# Mutating a minibinder against a Hippea pyruvate/ketoisovalerate oxidoreductase

The starting design was a 64-residue helical minibinder set against a pyruvate/ketoisovalerate oxidoreductase from Hippea, possibly just one domain of the enzyme. All structures and binding outcomes here were computed, not measured.

Target sequence: MKIVILGVGGMGAISLSKTIASMAISKGLSVKSSEIHGMAKKGGLVEIQMKVGEGLNGVVLQGEADFVIVLDERYREYGFAFLKKEGRLLMAEANVREQIAKEFGDVKFVSSYILGLFVKLGDVFIKDDALEVLRNFKDADKNLMAFGRGLK

Starting binder: MTRLEELMKELVLPPFPKDKAKAKRYAEALKKFAEEYGPMFMTEEEREEIIRLLEEYLEELENQ

Co-folded model of the target and the binder:
Amino acid sequence: MKIVILGVGGMGAISLSKTIASMAISKGLSVKSSEIHGMAKKGGLVEIQMKVGEGLNGVVLQGEADFVIVLDERYREYGFAFLKKEGRLLMAEANVREQIAKEFGDVKFVSSYILGLFVKLGDVFIKDDALEVLRNFKDADKNLMAFGRGLK
Amino acid sequence: MTRLEELMKELVLPPFPKDKAKAKRYAEALKKFAEEYGPMFMTEEEREEIIRLLEEYLEELENQ
């Protein structure tokens, strides 16, 4: 499984990548990853490339990704370049991002909503895989609520 | 709680399952990740410590 995560600092891109890695590792799957662009702390582009259960390295080329996760809509078109023919792009709509920021007090919880969308696809991971990781988060209650919203 | 369990909790990793074969697969996957890709996930000190602790854990599992 080849995954690309695109966001800016403060949107939870690194946290989402760690959650996916933790879910995979806890199931005994290999994880290979690389951070290609920007610094998460400064609001610049964060691009994380991941391979789960396959590959020799963490590099995902254009047209190869099974999943592209877009945390900031400015990178949607750039994200599409990574998708393979039948790949999936996951993104929170602006109104959902605004609702989550208002309800939970921080837009970073959008990453757990998108994790819900990702797990809903029912491919490699199930609900319990994510719950085992998220319950150990700081602010676990908010992350679990956002995840549940995405899982619906 | 063992030091390995504490460090895994600090790194936001689920605990080992009771099933020995699943625990072995988890520990092996985690050790390989820490060896090759750990810098994004953990500090250098955490990486060195968790690799050593996982080696001990895997040895203990084989002796059971």

The binder's second helix lay across target Ile25, surrounding it with Tyr26, Ala29, Leu30 and Phe33. Further along, binder Glu36 and Tyr37 met a target strand at Lys32 and Ser33, and binder Phe41 reached target Lys18. On the other flank, the binder loop from Val12 to Pro14 rested against two target helices, around Ser22 and Val133.

## 1. Leu30 to Arg, Phe41 to Leu

Binder Leu30, in the second helix, packed against target Ile25, while Phe41 leaned on target Lys18 from a loop. The double mutant was predicted to bind far worse than the starting design, and no reliable complex emerged.

Arginine would bring a charge up against a hydrocarbon side chain, which makes it a reasonable suspect. Leucine also offers less surface than phenylalanine, however, and this mutant could not separate the two effects.

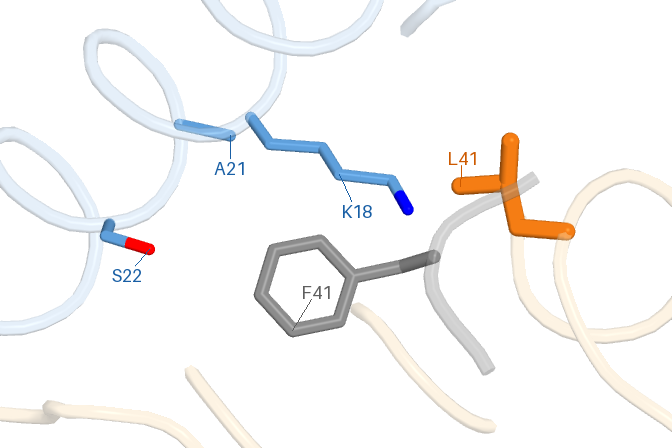
Phe41 to Leu overlaid on the earlier pose near target Lys18, Ala21 and Ser22, with the old side chain gray, the new one orange and target residues blue. Each close-up shows one of several predicted models, with close polar atoms joined by dashes; a bond that most other predictions lack is treated as absent in the text.

## 2. Tyr26 to Ile, Ala29 to Met, Met40 to Pro, Phe41 to His

In the binder's second helix, Tyr26 covered target Ile25 and Ser26, and Ala29 touched target Ile25 and Gly28. In the following loop, Met40 only grazed the target and Phe41 contacted its Lys18. Predicted binding was much worse, with no trustworthy placement of the binder.

Losing an aromatic ring, crowding a small site with methionine or stiffening the loop with proline could each have contributed.

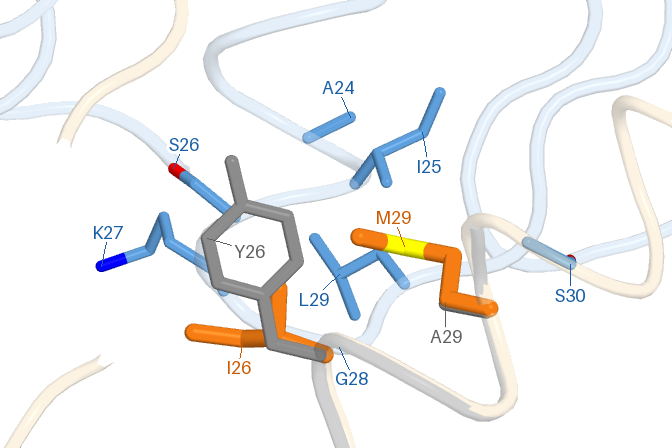
Ala29 to Met and Tyr26 to Ile overlaid on the earlier pose, beside target Ala24 through Ser30.

## 3. Leu30 to Trp

This mutant changed only binder Leu30, one of the side chains against target Ile25. It was predicted to bind far worse and could not be placed with confidence.

Tryptophan is hydrophobic too, so that property alone was evidently insufficient. Its large, rigid ring system probably did not fit the space that leucine filled.

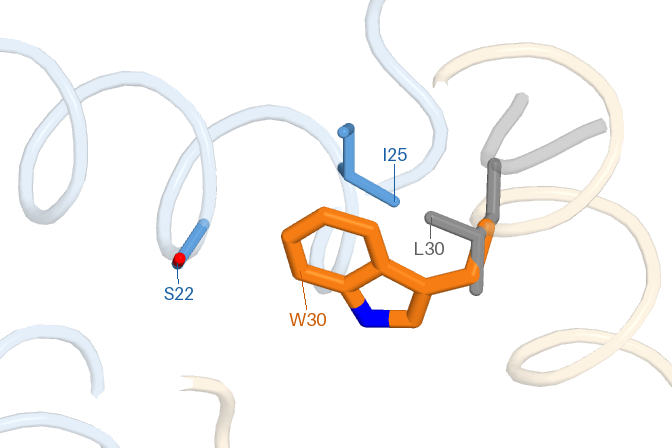
Leu30 to Trp, with target Ser22 and Ile25.

## 4. Phe33 to Asp

Binder Phe33 spanned target Ile25 and Val31, linking a helix and a strand. With aspartate there, the design was expected to bind much worse, and its position on the target became uncertain.

The likely cost was twofold: the ring no longer covered those nonpolar side chains, and a carboxylate would have to shed water to sit against them.

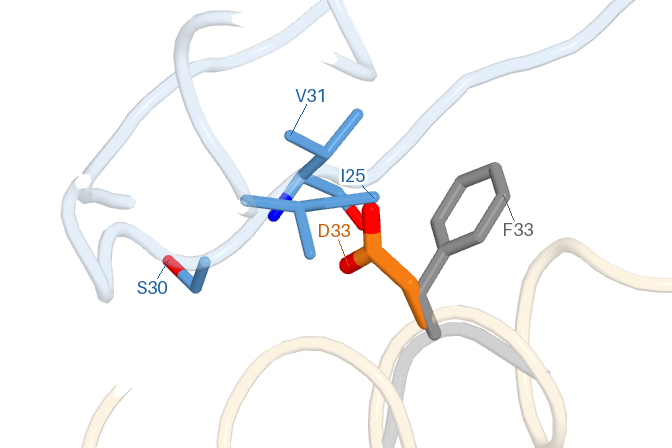
Phe33 to Asp overlaid on the earlier pose, near target Ile25, Ser30 and Val31.

## 5. Glu36 to Ser

Binder Glu36, late in the second helix, formed a salt bridge with target Lys32. The serine mutant was predicted to bind better and became the best design so far.

Ser36 made a hydrogen bond to the same lysine. The contacts alone did not explain why this should beat a salt bridge, though a short side chain may give up less freedom on binding than a long, flexible one.

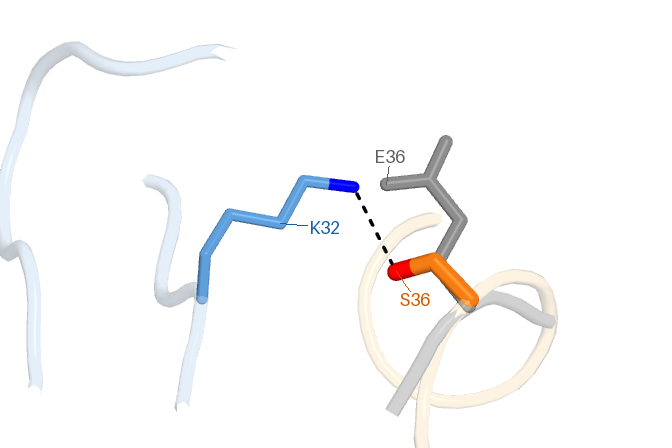
Glu36 to Ser beside target Lys32.

## 6. Phe33 to Tyr

This mutation added a hydroxyl to the binder ring lying on target Ile25 and Val31. Predicted binding was about the same as for the best design so far, so phenylalanine stayed.

Tyr33 kept both packing partners, although the hydrogen bonds from binder Val12 to target Ser22 and from binder Ser36 to target Lys32 disappeared. Set beside the aspartate result, this suggested that the ring was what mattered.

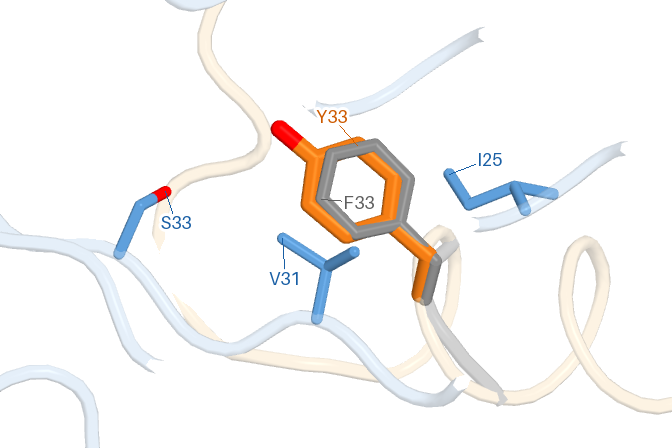
Phe33 to Tyr, with target Ile25, Val31 and Ser33.

## 7. Val12 to Ser, Phe33 to Ala, Ser36 to Val, Glu59 to Lys

Binder Val12 packed against the target near Phe137 and made a backbone hydrogen bond to target Ser22. Binder Phe33 covered target Ile25 and Val31, Ser36 bonded to target Lys32, and Glu59 in the third helix had no stable contact. The combination was predicted to bind far worse, yielding no dependable complex.

Removing the Phe33 ring was a plausible cause, given the earlier mutants there. Valine at 36 also could not make serine's side-chain hydrogen bond, and neither change was isolated.

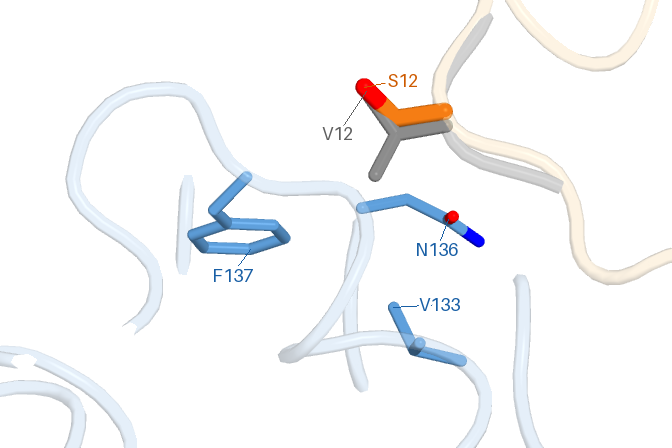
Val12 to Ser overlaid on the earlier pose, near target Val133, Asn136 and Phe137.

## 8. Leu13 to Tyr, Phe41 to Gln

Both sites were in binder loops: Leu13 rested on target Ser22, and Phe41 by now touched target Ser17, Lys18 and Ala21. The pair left predicted binding essentially unchanged and was not kept.

Tyr13 still packed on Ser22, Gln41 retained only Lys18, and binder Val12 picked up target Val133. These flanking sites appeared fairly tolerant, although a gain at one could have masked a loss at the other.

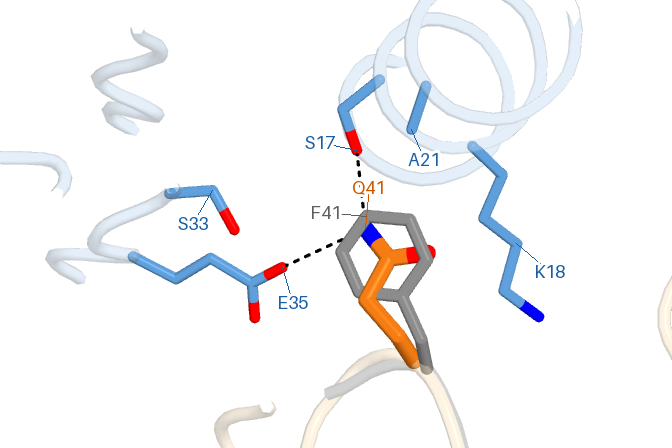
Phe41 to Gln, with target Ser17, Lys18, Ala21, Ser33 and Glu35.

## 9. Tyr26 to Thr

Binder Tyr26 lay over target Ile25 and Ser26. Threonine in its place was predicted to bind far worse, with no convincing bound arrangement.

Threonine keeps a hydroxyl but lacks the ring's reach and flat surface, and its branching near the backbone suits helices poorly. The same reasoning would apply to the isoleucine in mutant 2.

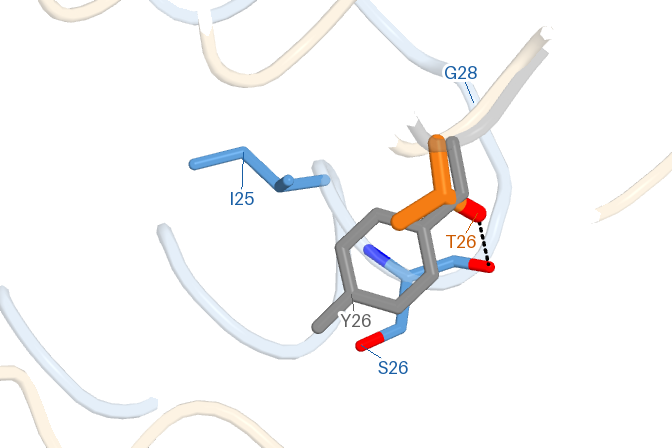
Tyr26 to Thr, near target Ile25, Ser26 and Gly28.

## 10. Arg25 to Lys

Binder Arg25, in the second helix, only brushed target Gly28. The mutant was predicted to bind about as well as the best design so far, and arginine was retained.

Lys25 made the same glancing contact. Exchanging one long, positive side chain for another presumably altered little at the rim of the interface.

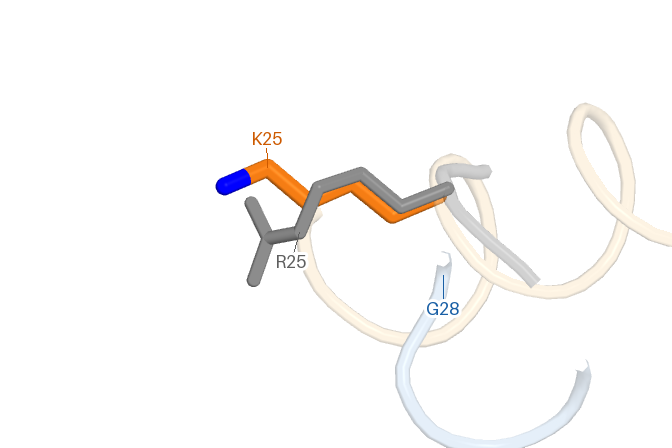
Arg25 to Lys beside target Gly28.

## 11. Leu13 to Met, Arg25 to Ile, Leu30 to Ala, Phe41 to Gln

Binder Leu13 contacted target Ser22, Arg25 skimmed target Gly28, Leu30 pressed on target Ile25, and Phe41 lay by target Ser17, Lys18 and Ala21. Together the mutations were predicted to make binding much worse, and the complex could not be modelled reliably.

Gln41 had been tolerated in mutant 8, which pointed elsewhere. Alanine at 30 would probably leave a gap beside target Ile25, but the other mutations could not be ruled out.

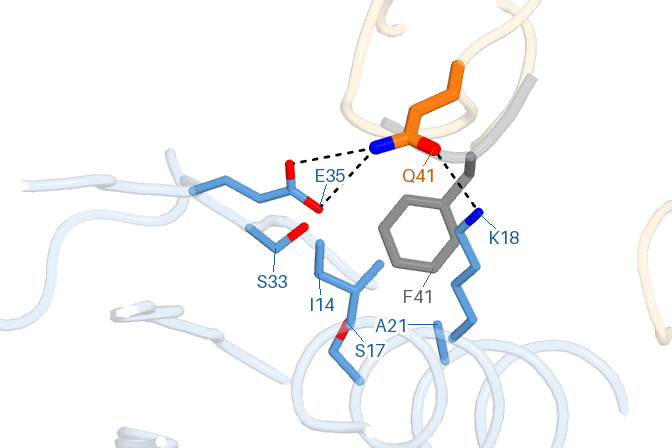
Phe41 to Gln among target Ile14, Ser17, Lys18, Ala21, Ser33 and Glu35.

## 12. Ala29 to Val, Lys32 to Glu

Binder Ala29 touched target Ile25 and Gly28, while the binder's own Lys32, a helical turn away, had no lasting contact. This mutant was predicted to bind better, and both mutations went into the best design so far.

The new Glu32 formed a salt bridge with target Lys32. Val29 extended its packing to target Leu29, and binder Arg25 settled against target Gly28, hydrogen bonding to its backbone. Turning a like charge into an opposite one near the target lysine probably helped, but the added packing may have contributed too.

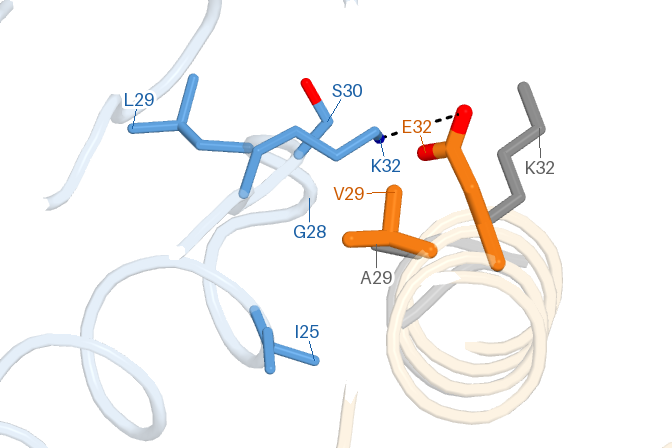
Ala29 to Val and Lys32 to Glu, with target Ile25, Gly28, Leu29, Ser30 and Lys32.

## 13. Val12 to Gly

Binder Val12 packed on target Val133 and Phe137, with its backbone hydrogen bonded to target Ser22. Removing its side chain made no real difference to predicted binding, and the mutation was not adopted here.

Gly12 lost the hydrogen bond and only lightly touched target Ser22 and Val133. Valine's contacts apparently added little, or glycine's flexibility made up for them.

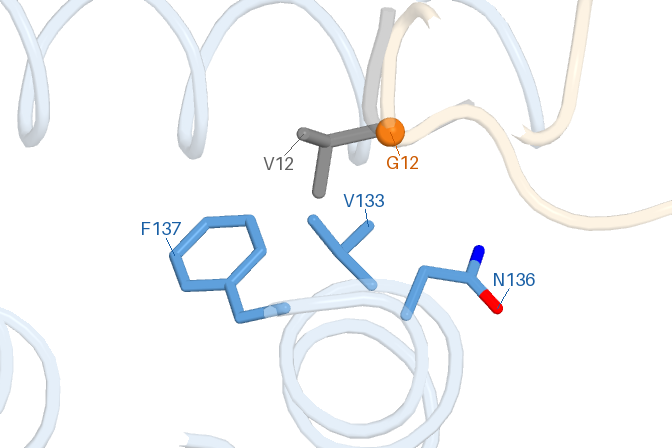
Val12 to Gly, near target Val133, Asn136 and Phe137.

## 14. Val12 to Gly, Val29 to Ala, Gly38 to Asp, Arg52 to Glu

Binder Val12 held the loop contacts just described, and Val29 packed on target Ile25, Gly28 and Leu29. Neither Gly38, in the loop after the second helix, nor Arg52, in the third helix, touched the target consistently. Predicted binding was better, so all of these mutations were carried forward.

Asp38 gained a hydrogen bond to target Ser33, while Glu52 stayed out of contact and Gly12 only grazed the surface. Ala29 gave up target Leu29, and binder Arg25 lost its hold on target Gly28. Since Gly12 alone had been neutral, Asp38 was an attractive explanation, but it was never tested separately. The more negative overall charge might also have suited the target's nearby lysines.

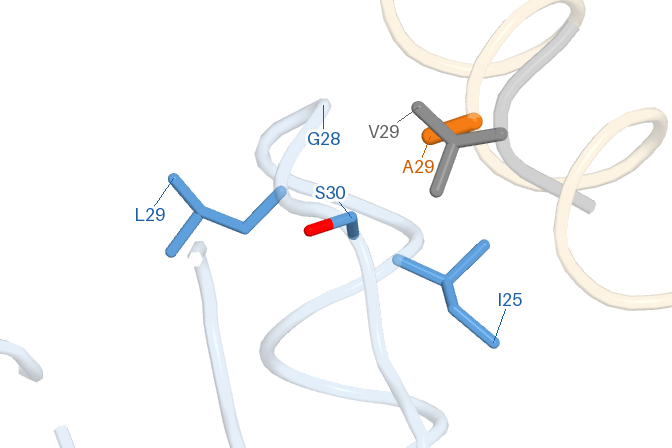
Val29 to Ala, with target Ile25, Gly28, Leu29 and Ser30.

## 15. Lys9 to Ala

Binder Lys9 sat in the first helix without a persistent target contact. The alanine mutant was predicted to bind about equally well and was set aside.

Ala9 did not engage the target either, as might be expected for a helix-friendly substitution outside the interface.

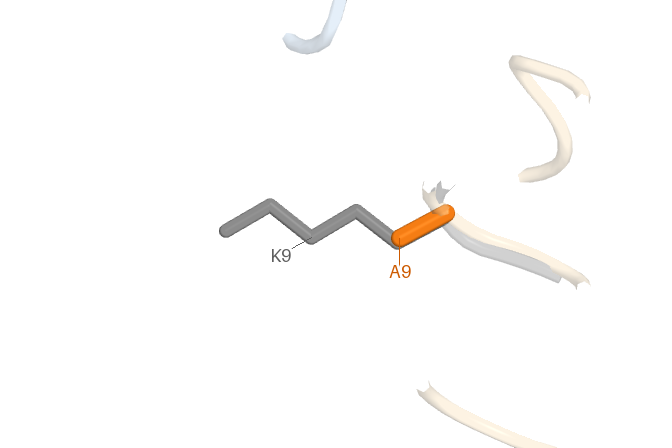
Lys9 to Ala, with no target residue close enough to be drawn.

## 16. Leu30 to Val

Binder Leu30 still packed against target Ile25. Shortening it to valine was predicted to make binding far worse, so leucine remained.

Val30 still touched Ile25, and binder Gly12 even gained a backbone hydrogen bond to target Ser22, so the contacts did not account for the drop. Valine may have filled the space less snugly or weakened the helix. With tryptophan also faring badly on its own, the site seemed to need leucine's particular size and shape.

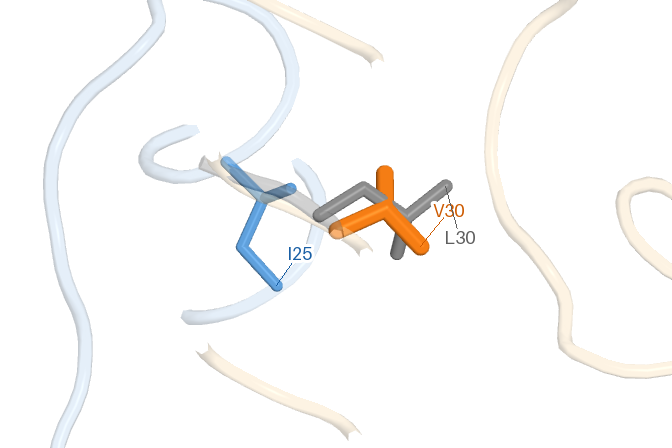
Leu30 to Val beside target Ile25.

## The best design and what the target wants

The best design overall was mutant 14, which was predicted to bind far better than the start, with a confidently modelled interface. Its net mutations were Val12 to Gly, Lys32 to Glu, Glu36 to Ser, Gly38 to Asp and Arg52 to Glu.

Final binder: MTRLEELMKELGLPPFPKDKAKAKRYAEALKEFAESYDPMFMTEEEREEIIELLEEYLEELENQ

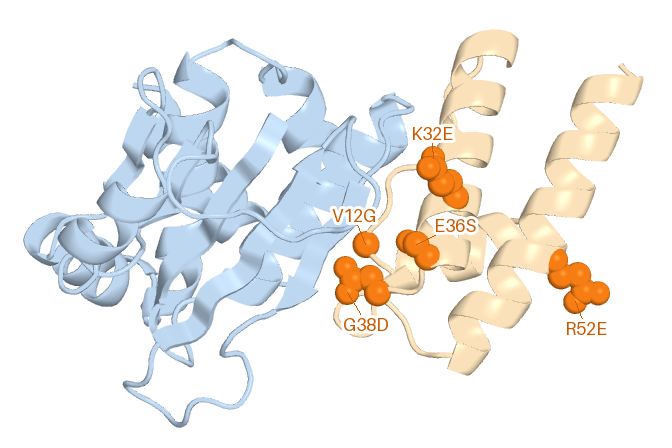
The whole final complex, with the target pale blue, the binder pale orange and side chains that differ from the start as orange spheres.

The predictions favored a close-fitting nonpolar cluster around target Ile25: tyrosine at binder position 26, leucine at 30 and an aromatic ring, Phe or Tyr, at 33. Position 29 accommodated a small side chain, Ala or Val.

Along the target strand, they favored polar partners: Glu32 pairing with target Lys32, a short Ser36 resting against that lysine, and Asp38 bonding to target Ser33. Only Ser36 was tested alone.

On the flanks, binder Leu13 and Pro14 covered target Ser22, Ser26, Glu132 and Val133, Met40 packed on target Ile14, Glu35 and Ile48, and Phe41 lay on target Lys18 and Ala21. Positions 12, 13 and 41 showed some tolerance, whereas Pro14 was never varied.

What the predictions most clearly disfavored was disturbing the cluster on target Ile25, whether by shrinking Tyr26, making Leu30 larger or smaller, or replacing the ring at 33 with a charge.